A binder for this site on a metal-binding protein from Rhodobacterales had to solve a mixed chemical problem. Phenylalanines, leucines and other nonpolar side chains lay beside several arginines and a loop with exposed backbone, so greasy surface had to be covered without stranding polar groups. All structures here were predicted, and the binding outcomes were computed from their interfaces rather than measured.

Target sequence: MGDRITVCATCREGAGRALADHLREKGVAVRLVECLNACSAPLALAVTGEGKATYLFTGVDPEAQAEEVVAFAALYRDAPRGEVADARPCGNLRFCLRGRIPA

Starting nanobody (VHH): QLQLVETGGGLVKPGGSLRLSCVVSGFTSGIYFLAWVRQAPGKELEWVSTILAKFGITYYEDSVRGRFTISTDNAKNTLYLQMSSLKPEDTAVYYCARNLGFNYYDIKYFDPWGQGTQVTVSS

Computed backbone of the complex, before any changes:
């Protein structure tokens, strides 16, 4: 079953849409949602997949970190059960990690 | 060049307390993903605790949960490990390290490391 990145669009509406479009161009399945409670640390996104770890990121810069998110999506796709260990290919994205639920 | 220096180790009796410090230098101010790791005599490195200081999120190895507290003072660029209810099996060299991974416990992705500070828990 396919991986998915859920991108919060509410507090950074135009930037979230642009990130979602960019991710889709790279072949990433993306869902835009209204975040009812995420405005304190925009932009928020979640990376999920069936039987895989779940990653929640907040405070992501959708312009400056778009390629970091693309890199994460690729690592997540290829990792056993979505367990991404090495954050170096993703630059500063590791600082945005709010939570991780193991597979 | 990023440098990490541990202090505060020493000899303490079982049941005692000790606070370790790790001063971070050579780095622009900001929030770090930092950890404590220990190595008991003749044993492999063992992850102890990790903090993602930006959000105050902390993680602990099961054997220290409830006894150890990791924290930071961002104004002083210092990481702390408050150790309480110390046991002889806590005897080890304690290192602080920066986490370059997404997994809070995977020491293969920790770089750089400090030189370590000795903690000895003995009667």
């Amino acid at each position: 079953m396919g991986d998915r990145i859920t991108v919060c669009a509410t507090c950074r509406e135009g930037a979230g849409r642009a990130l979602a479009d960019h991710l889709r161009e790279k072949g990433v399945a993306v869902r835009l949602v209204e975040c009812l409670n995420a405005c304190s640390a925009p932009l928020a996104l979640a990376v999920t997949g069936e039987g895989k770890a779940t990653y929640l990121f907040t405070g992501v810069d959708p312009e400056a970190q778009a390629e970091e998110v693309v890199a994460f999506a690729a690592l997540y796709r290829d990792a056993p059960r979505g367990e991404v260990a090495d954050a170096r290919p993703c630059g500063n994205l590791r600082f945005c990690l709010r939570g991780r639920i193991p597979a | 060049q990023l440098q990490l220096v541990e202090t505060g180790g020493g000899l303490v009796k079982p049941g005692g307390s000790l606070r370790l410090s790790c001063v971070v230098s050579g780095f622009t101010s900001g929030i770090y993903f930092l950890a404590w790791v220990r190595q008991a005599p003749g044993k492999e490195l063992e992850w102890v605790s990790t903090i993602l200081a930006k959000f105050g999120i902390t993680y602990y190895e099961d054997s220290v949960r409830g006894r150890f507290t990791i924290s930071t003072d961002n104004a002083k660029n210092t990481l702390y490990l408050q150790m309480s209810s110390l046991k002889p099996e806590d005897t080890a060299v304690y290192y602080c390290a920066r986490n370059l991974g997404f997994n809070y416990y995977d020491i293969k992705y920790f770089d750089p490391w400090g030189q370590g500070t000795q903690v000895t828990v003995s009667s």

Numbering ran sequentially along each chain, not by an antibody scheme. Each mutant carried one binder replacement and was compared with the working design, the best so far.

## Mutant 1: N99→W

Binder N99, in CDR3, made a backbone hydrogen bond to target R94. For this binder, N99→W was predicted to hinder binding greatly. No reliable pose emerged; the indole may have been too bulky for the loop to keep its shape.

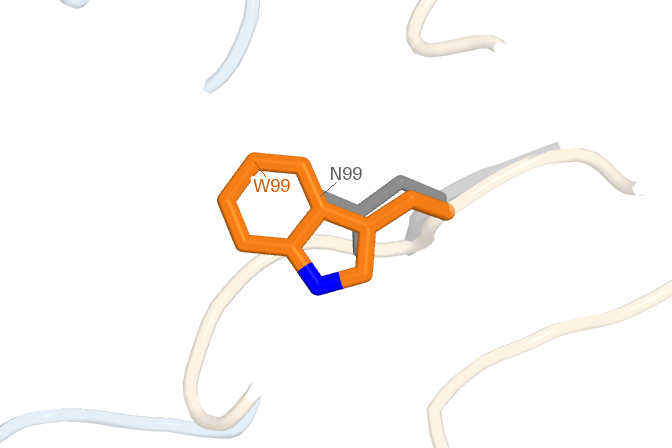
N99→W laid onto the earlier pose, with the old side chain gray and the new one orange; target residues, blue in close-ups, were too distant to draw. Each close-up shows one of several predicted models, with close polar atoms joined by dashes; the text follows the consensus of the predictions, so the two can differ.

## Mutant 2: F55→W

Binder F55, in CDR2, rested against target C96 and R98. Assessed for target binding, the F55→W mutant was predicted to bind about as strongly as the working design. Tryptophan touched target A41, T58, G59 and R98 and hydrogen-bonded to the F95 backbone, while binder N103 gained a hydrogen bond to target R100. Either aromatic ring apparently served, and phenylalanine stayed.

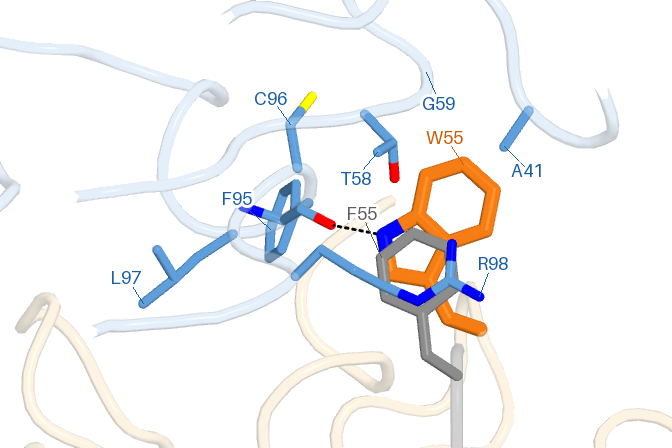
F55→W with target A41, T58, G59 and F95 through R98.

## Mutant 3: G101→S

Binder G101, in CDR3, only grazed target A85, A87 and R94. The computed binding verdict on G101→S: greatly improved. Serine grazed the same residues, so contacts did not explain the gain. It may have steadied the loop, being less flexible than glycine yet still small. S101 was carried forward.

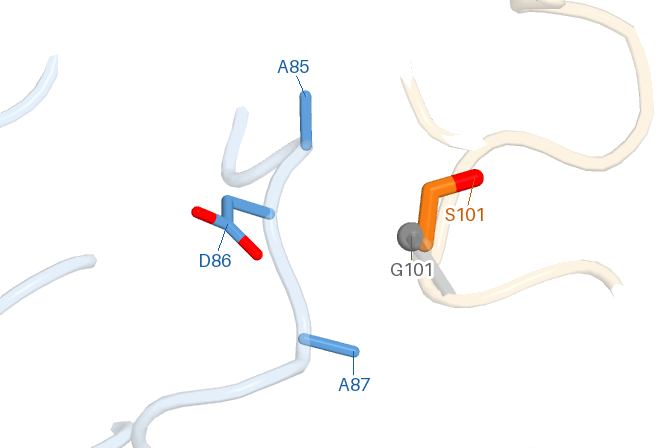
G101→S with target A85, D86 and A87.

## Mutant 4: L100→E

Binder L100, in CDR3, shared a backbone-to-backbone hydrogen bond with target A87 and lay against target R88. The L100→E mutant's predicted grip was far looser than before. It could not be placed with confidence. Although glutamate can pair with arginine, leucine's nonpolar contact probably mattered more.

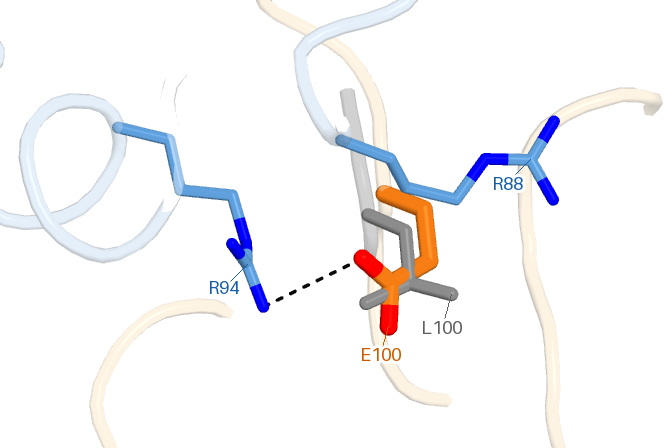
L100→E with target R88 and R94.

## Mutant 5: D106→F

Binder D106, in CDR3, had no consistent contact with the target. For this binder, D106→F was predicted to hinder binding severely. The pose became uncertain, which no lost contact explained. Aspartate may have supported the loop's conformation or suited a solvent-facing position.

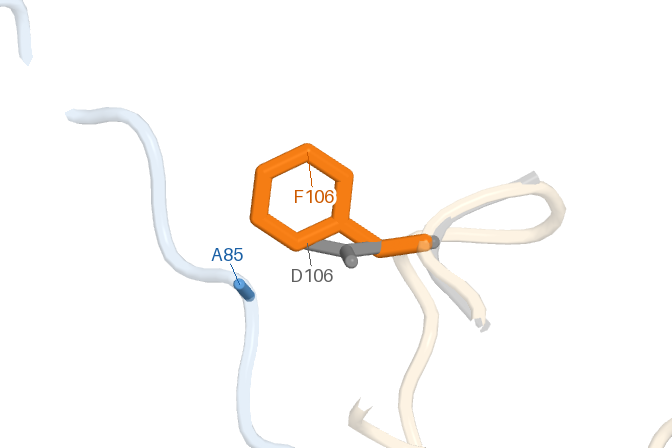
D106→F laid onto the earlier pose, with target A85.

## Mutant 6: S101→Y

Binder S101 lightly brushed target A85, A87 and R94. The S101→Y mutant was predicted to bind much less strongly than the working design. No dependable complex was found, suggesting that a ring did not fit so near the target loop.

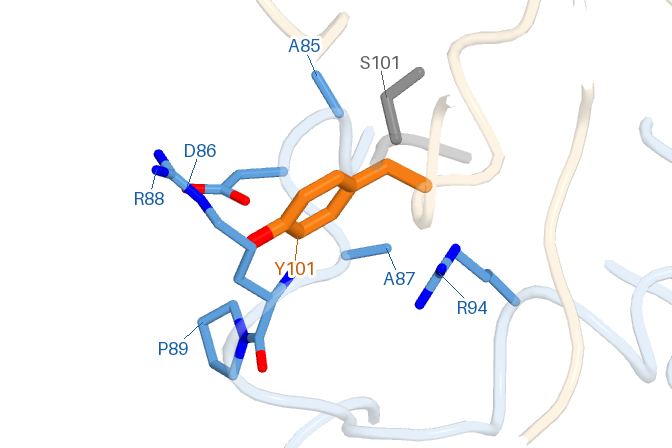
S101→Y laid onto the earlier pose, with target A85 through P89 and R94.

## Mutant 7: F102→I

Binder F102, in CDR3, sat among target F57, F72, V84, A87, C90, L93, R94 and L97, its backbone hydrogen-bonded to that of target A85. The computed verdict on F102→I: greatly worsened. The mutant had no convincing pose. Isoleucine, though hydrophobic, probably could not fill this largely nonpolar pocket as the longer, flat phenylalanine did.

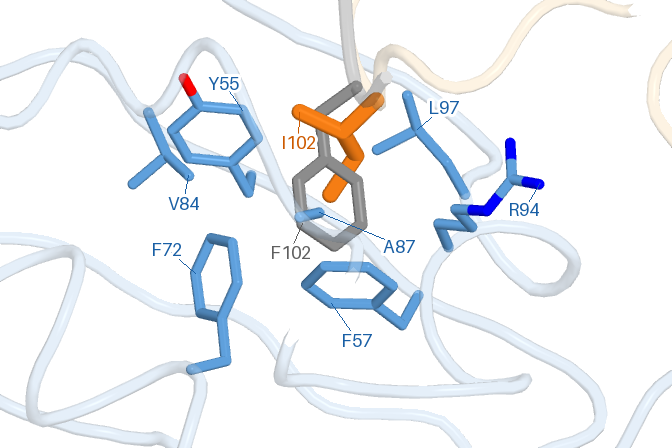
F102→I with target Y55, F57, F72, V84, A87, R94 and L97.

## Mutant 8: R98→N

Binder R98, in CDR3, held its positive charge close to that of target R94. The R98→N mutant's modelled grip was tighter than before. Asparagine only skimmed target R94. Binder F102 gained contact with target D86, and binder I57 lost its packing against target R98. Relief of charge repulsion was the likely benefit, and N98 joined S101 in the working design.

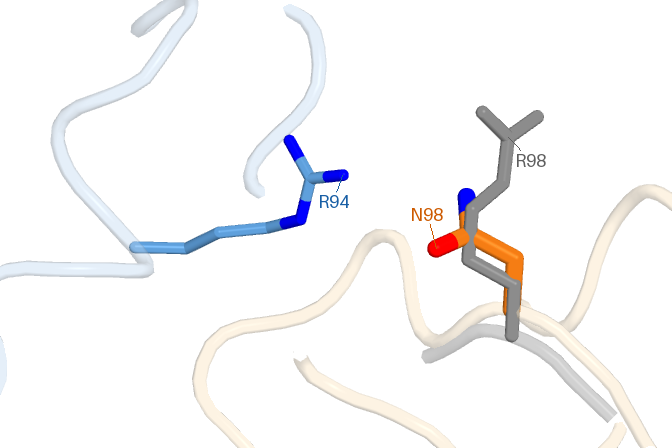
Binder R98→N with target R94.

## Mutant 9: L100→K

Binder L100 still bonded to the backbone of target A87 and leaned on target R88. For this binder, L100→K was predicted to hinder binding. Lysine kept both contacts, so the cost may have come from placing a charge against that arginine. With glutamate also disfavored, the position seemed to prefer a nonpolar side chain to either charge.

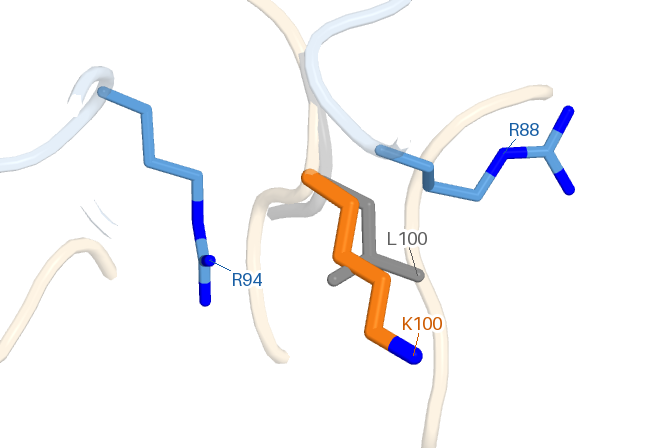
L100→K with target R88 and R94.

## Mutant 10: F102→I

With N98 in the binder, F102 occupied the same pocket and also touched target D86. Assessed on this background, the F102→I mutant was predicted to bind far less strongly than the working design. Again no trustworthy pose appeared. Removing the nearby repulsion apparently could not make up for losing the ring.

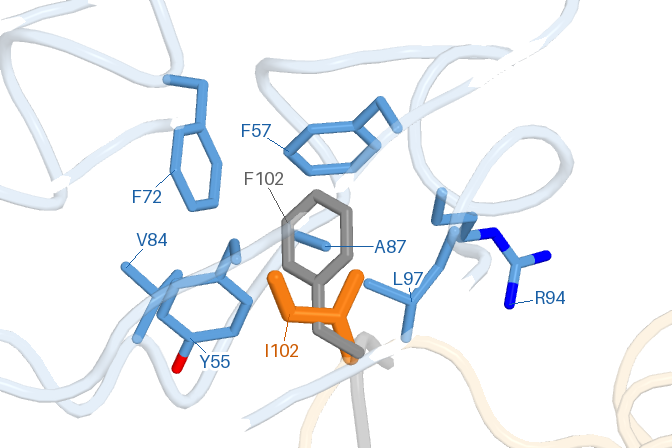
F102→I with target residues including F57, F72, V84 and L97.

## Mutant 11: Y109→G

Binder Y109, in CDR3, covered target A85 and D86. The computed verdict on Y109→G: much worsened. Glycine made no lasting contact. Binder F55 lost target L97 and binder F102 lost target D86, while binder K54 and I57 picked up target F95 and R98, respectively. The tyrosine probably both covered the target loop and braced the wider interface.

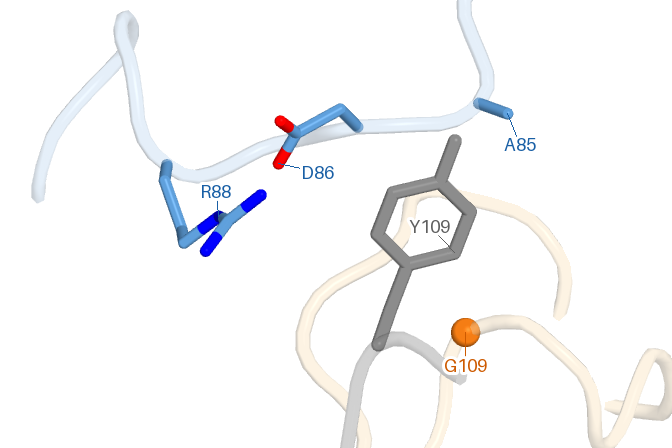
Y109→G with target A85, D86 and R88.

## Mutant 12: S101→W

Binder S101 made only glancing contact with target A85, A87 and R94. The S101→W mutant's expected grip was far looser than before. Its placement was unresolved. As with tyrosine, the likely cause was too much bulk in a confined spot.

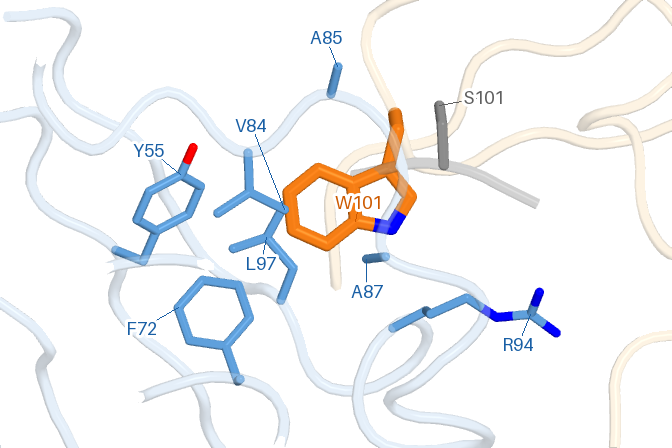
S101→W with target Y55, F72, V84, A85, A87, R94 and L97.

## Mutant 13: F102→W

Binder F102 filled the pocket lined by target F57, F72, V84 and L93. For this binder, F102→W was predicted to hinder binding greatly. No reliable pose was obtained. Aromatic character alone seemed insufficient, presumably because the indole exceeded the available space.

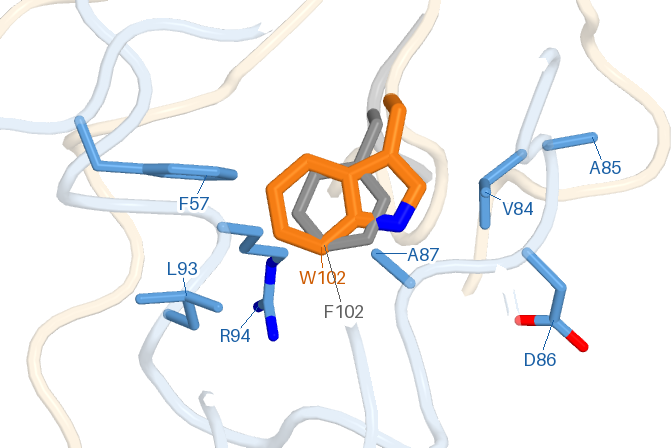
F102→W with target F57, V84 through A87, L93 and R94.

## Mutant 14: N99→Y

Binder N99 retained its backbone hydrogen bond to target R94. The N99→Y mutant was predicted to bind much less strongly than the working design. Its position on the target was uncertain. Both large aromatics had now fared poorly here, suggesting that side-chain bulk could disturb a contact made through backbone.

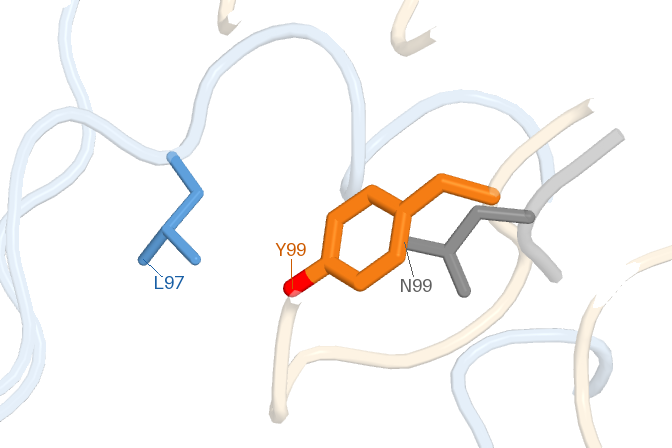
N99→Y with target L97.

## Mutant 15: F55→R

Binder F55 lay across target C96, L97 and R98. The computed binding verdict on F55→R: worsened. Arginine hydrogen-bonded to target T58, including its backbone, and touched target T58 and C96, while binder F102 lost target L97. The new bonds apparently did not repay the lost ring packing, and target R98 may have repelled the added charge.

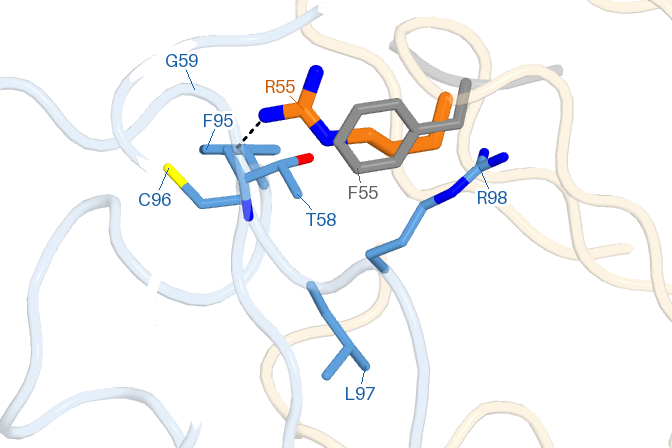
F55→R with target T58, G59 and F95 through R98.

## Mutant 16: F55→K

The same binder ring, resting on target C96, L97 and R98, was next replaced by lysine. The F55→K mutant's predicted grip was looser than before. Lysine made similar hydrogen bonds to target T58 and touched target C96. Binder I57 regained target R98, but binder F102 lost target D86 and L97. Again the patch seemed to suit an aromatic face better than a flexible cation.

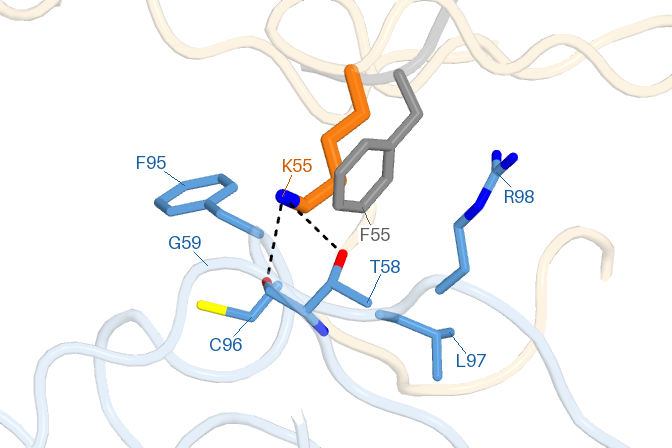
F55→K with target T58, G59 and F95 through R98.

## Mutant 17: F102→V

Binder F102 reached target F57, F72 and their pocket neighbors. For this binder, F102→V was predicted to hinder binding severely. No credible pose resulted. Valine probably left the pocket underfilled; together with isoleucine and tryptophan, it pointed to a close match with phenylalanine's size and shape.

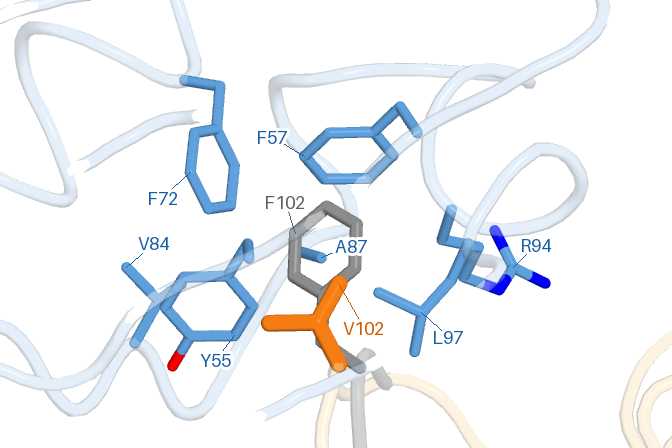
F102→V with target Y55, F57, F72, V84, A87, R94 and L97.

## Mutant 18: I57→M

Binder I57, in CDR2, scarcely reached target R98. The I57→M mutant was predicted to bind about as strongly as the working design. Methionine settled against that arginine, but the contact was perhaps too peripheral to matter. Isoleucine stayed.

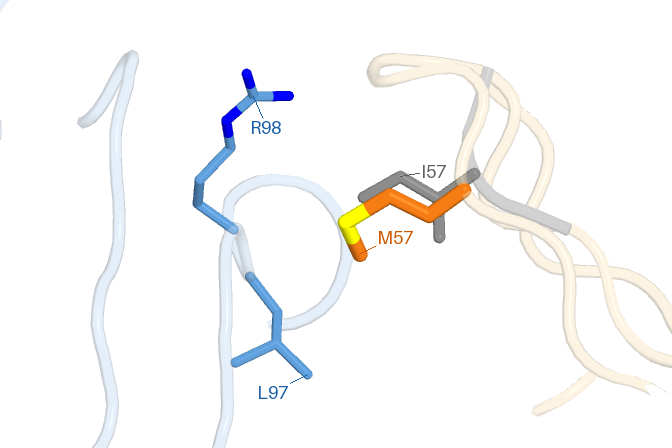
I57→M with target L97 and R98.

## The final design

The best design carried R98→N/G101→S and was predicted to bind far better than the starting nanobody, with moderate confidence in its modelled interface.

Final sequence: QLQLVETGGGLVKPGGSLRLSCVVSGFTSGIYFLAWVRQAPGKELEWVSTILAKFGITYYEDSVRGRFTISTDNAKNTLYLQMSSLKPEDTAVYYCANNLSFNYYDIKYFDPWGQGTQVTVSS

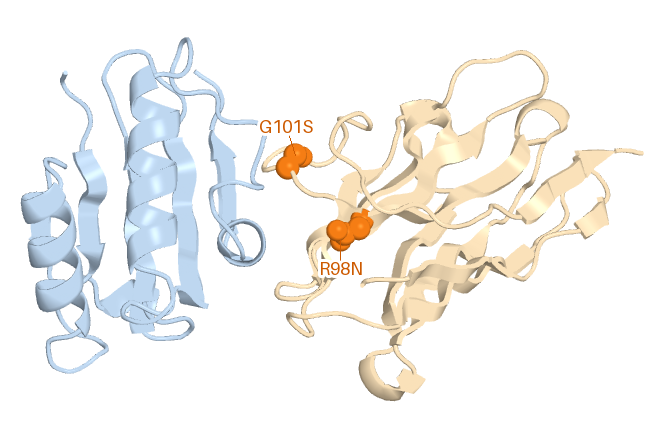
The final complex, with the target pale blue, the binder pale orange and the R98→N/G101→S side chains as orange spheres.

The predictions favored an interface centered on binder F102 in the target's nonpolar pocket, where neither smaller branched side chains nor tryptophan could substitute. Backbone hydrogen bonds from binder N99, L100 and F102 to target R94, A87 and A85 framed that contact. Beside it, they favored leucine at binder position 100 against target R88, tyrosine at 109 over target A85 and D86, a small serine at 101, and neutral asparagine at 98 near target R94. In CDR2, position 55 suited either phenylalanine or tryptophan, and 57 tolerated isoleucine or methionine. Binder I31, F33 and L52 covered target F95 in the final model but were not varied.

In the binder, the predictions argued against bulky aromatics at 99 and 101, either charge at 100, positive charge at 55 and 98, stripping the side chain from 109, and exchanging D106 for phenylalanine. They favored a well-fitted ring and less charge repulsion over simply adding contacts.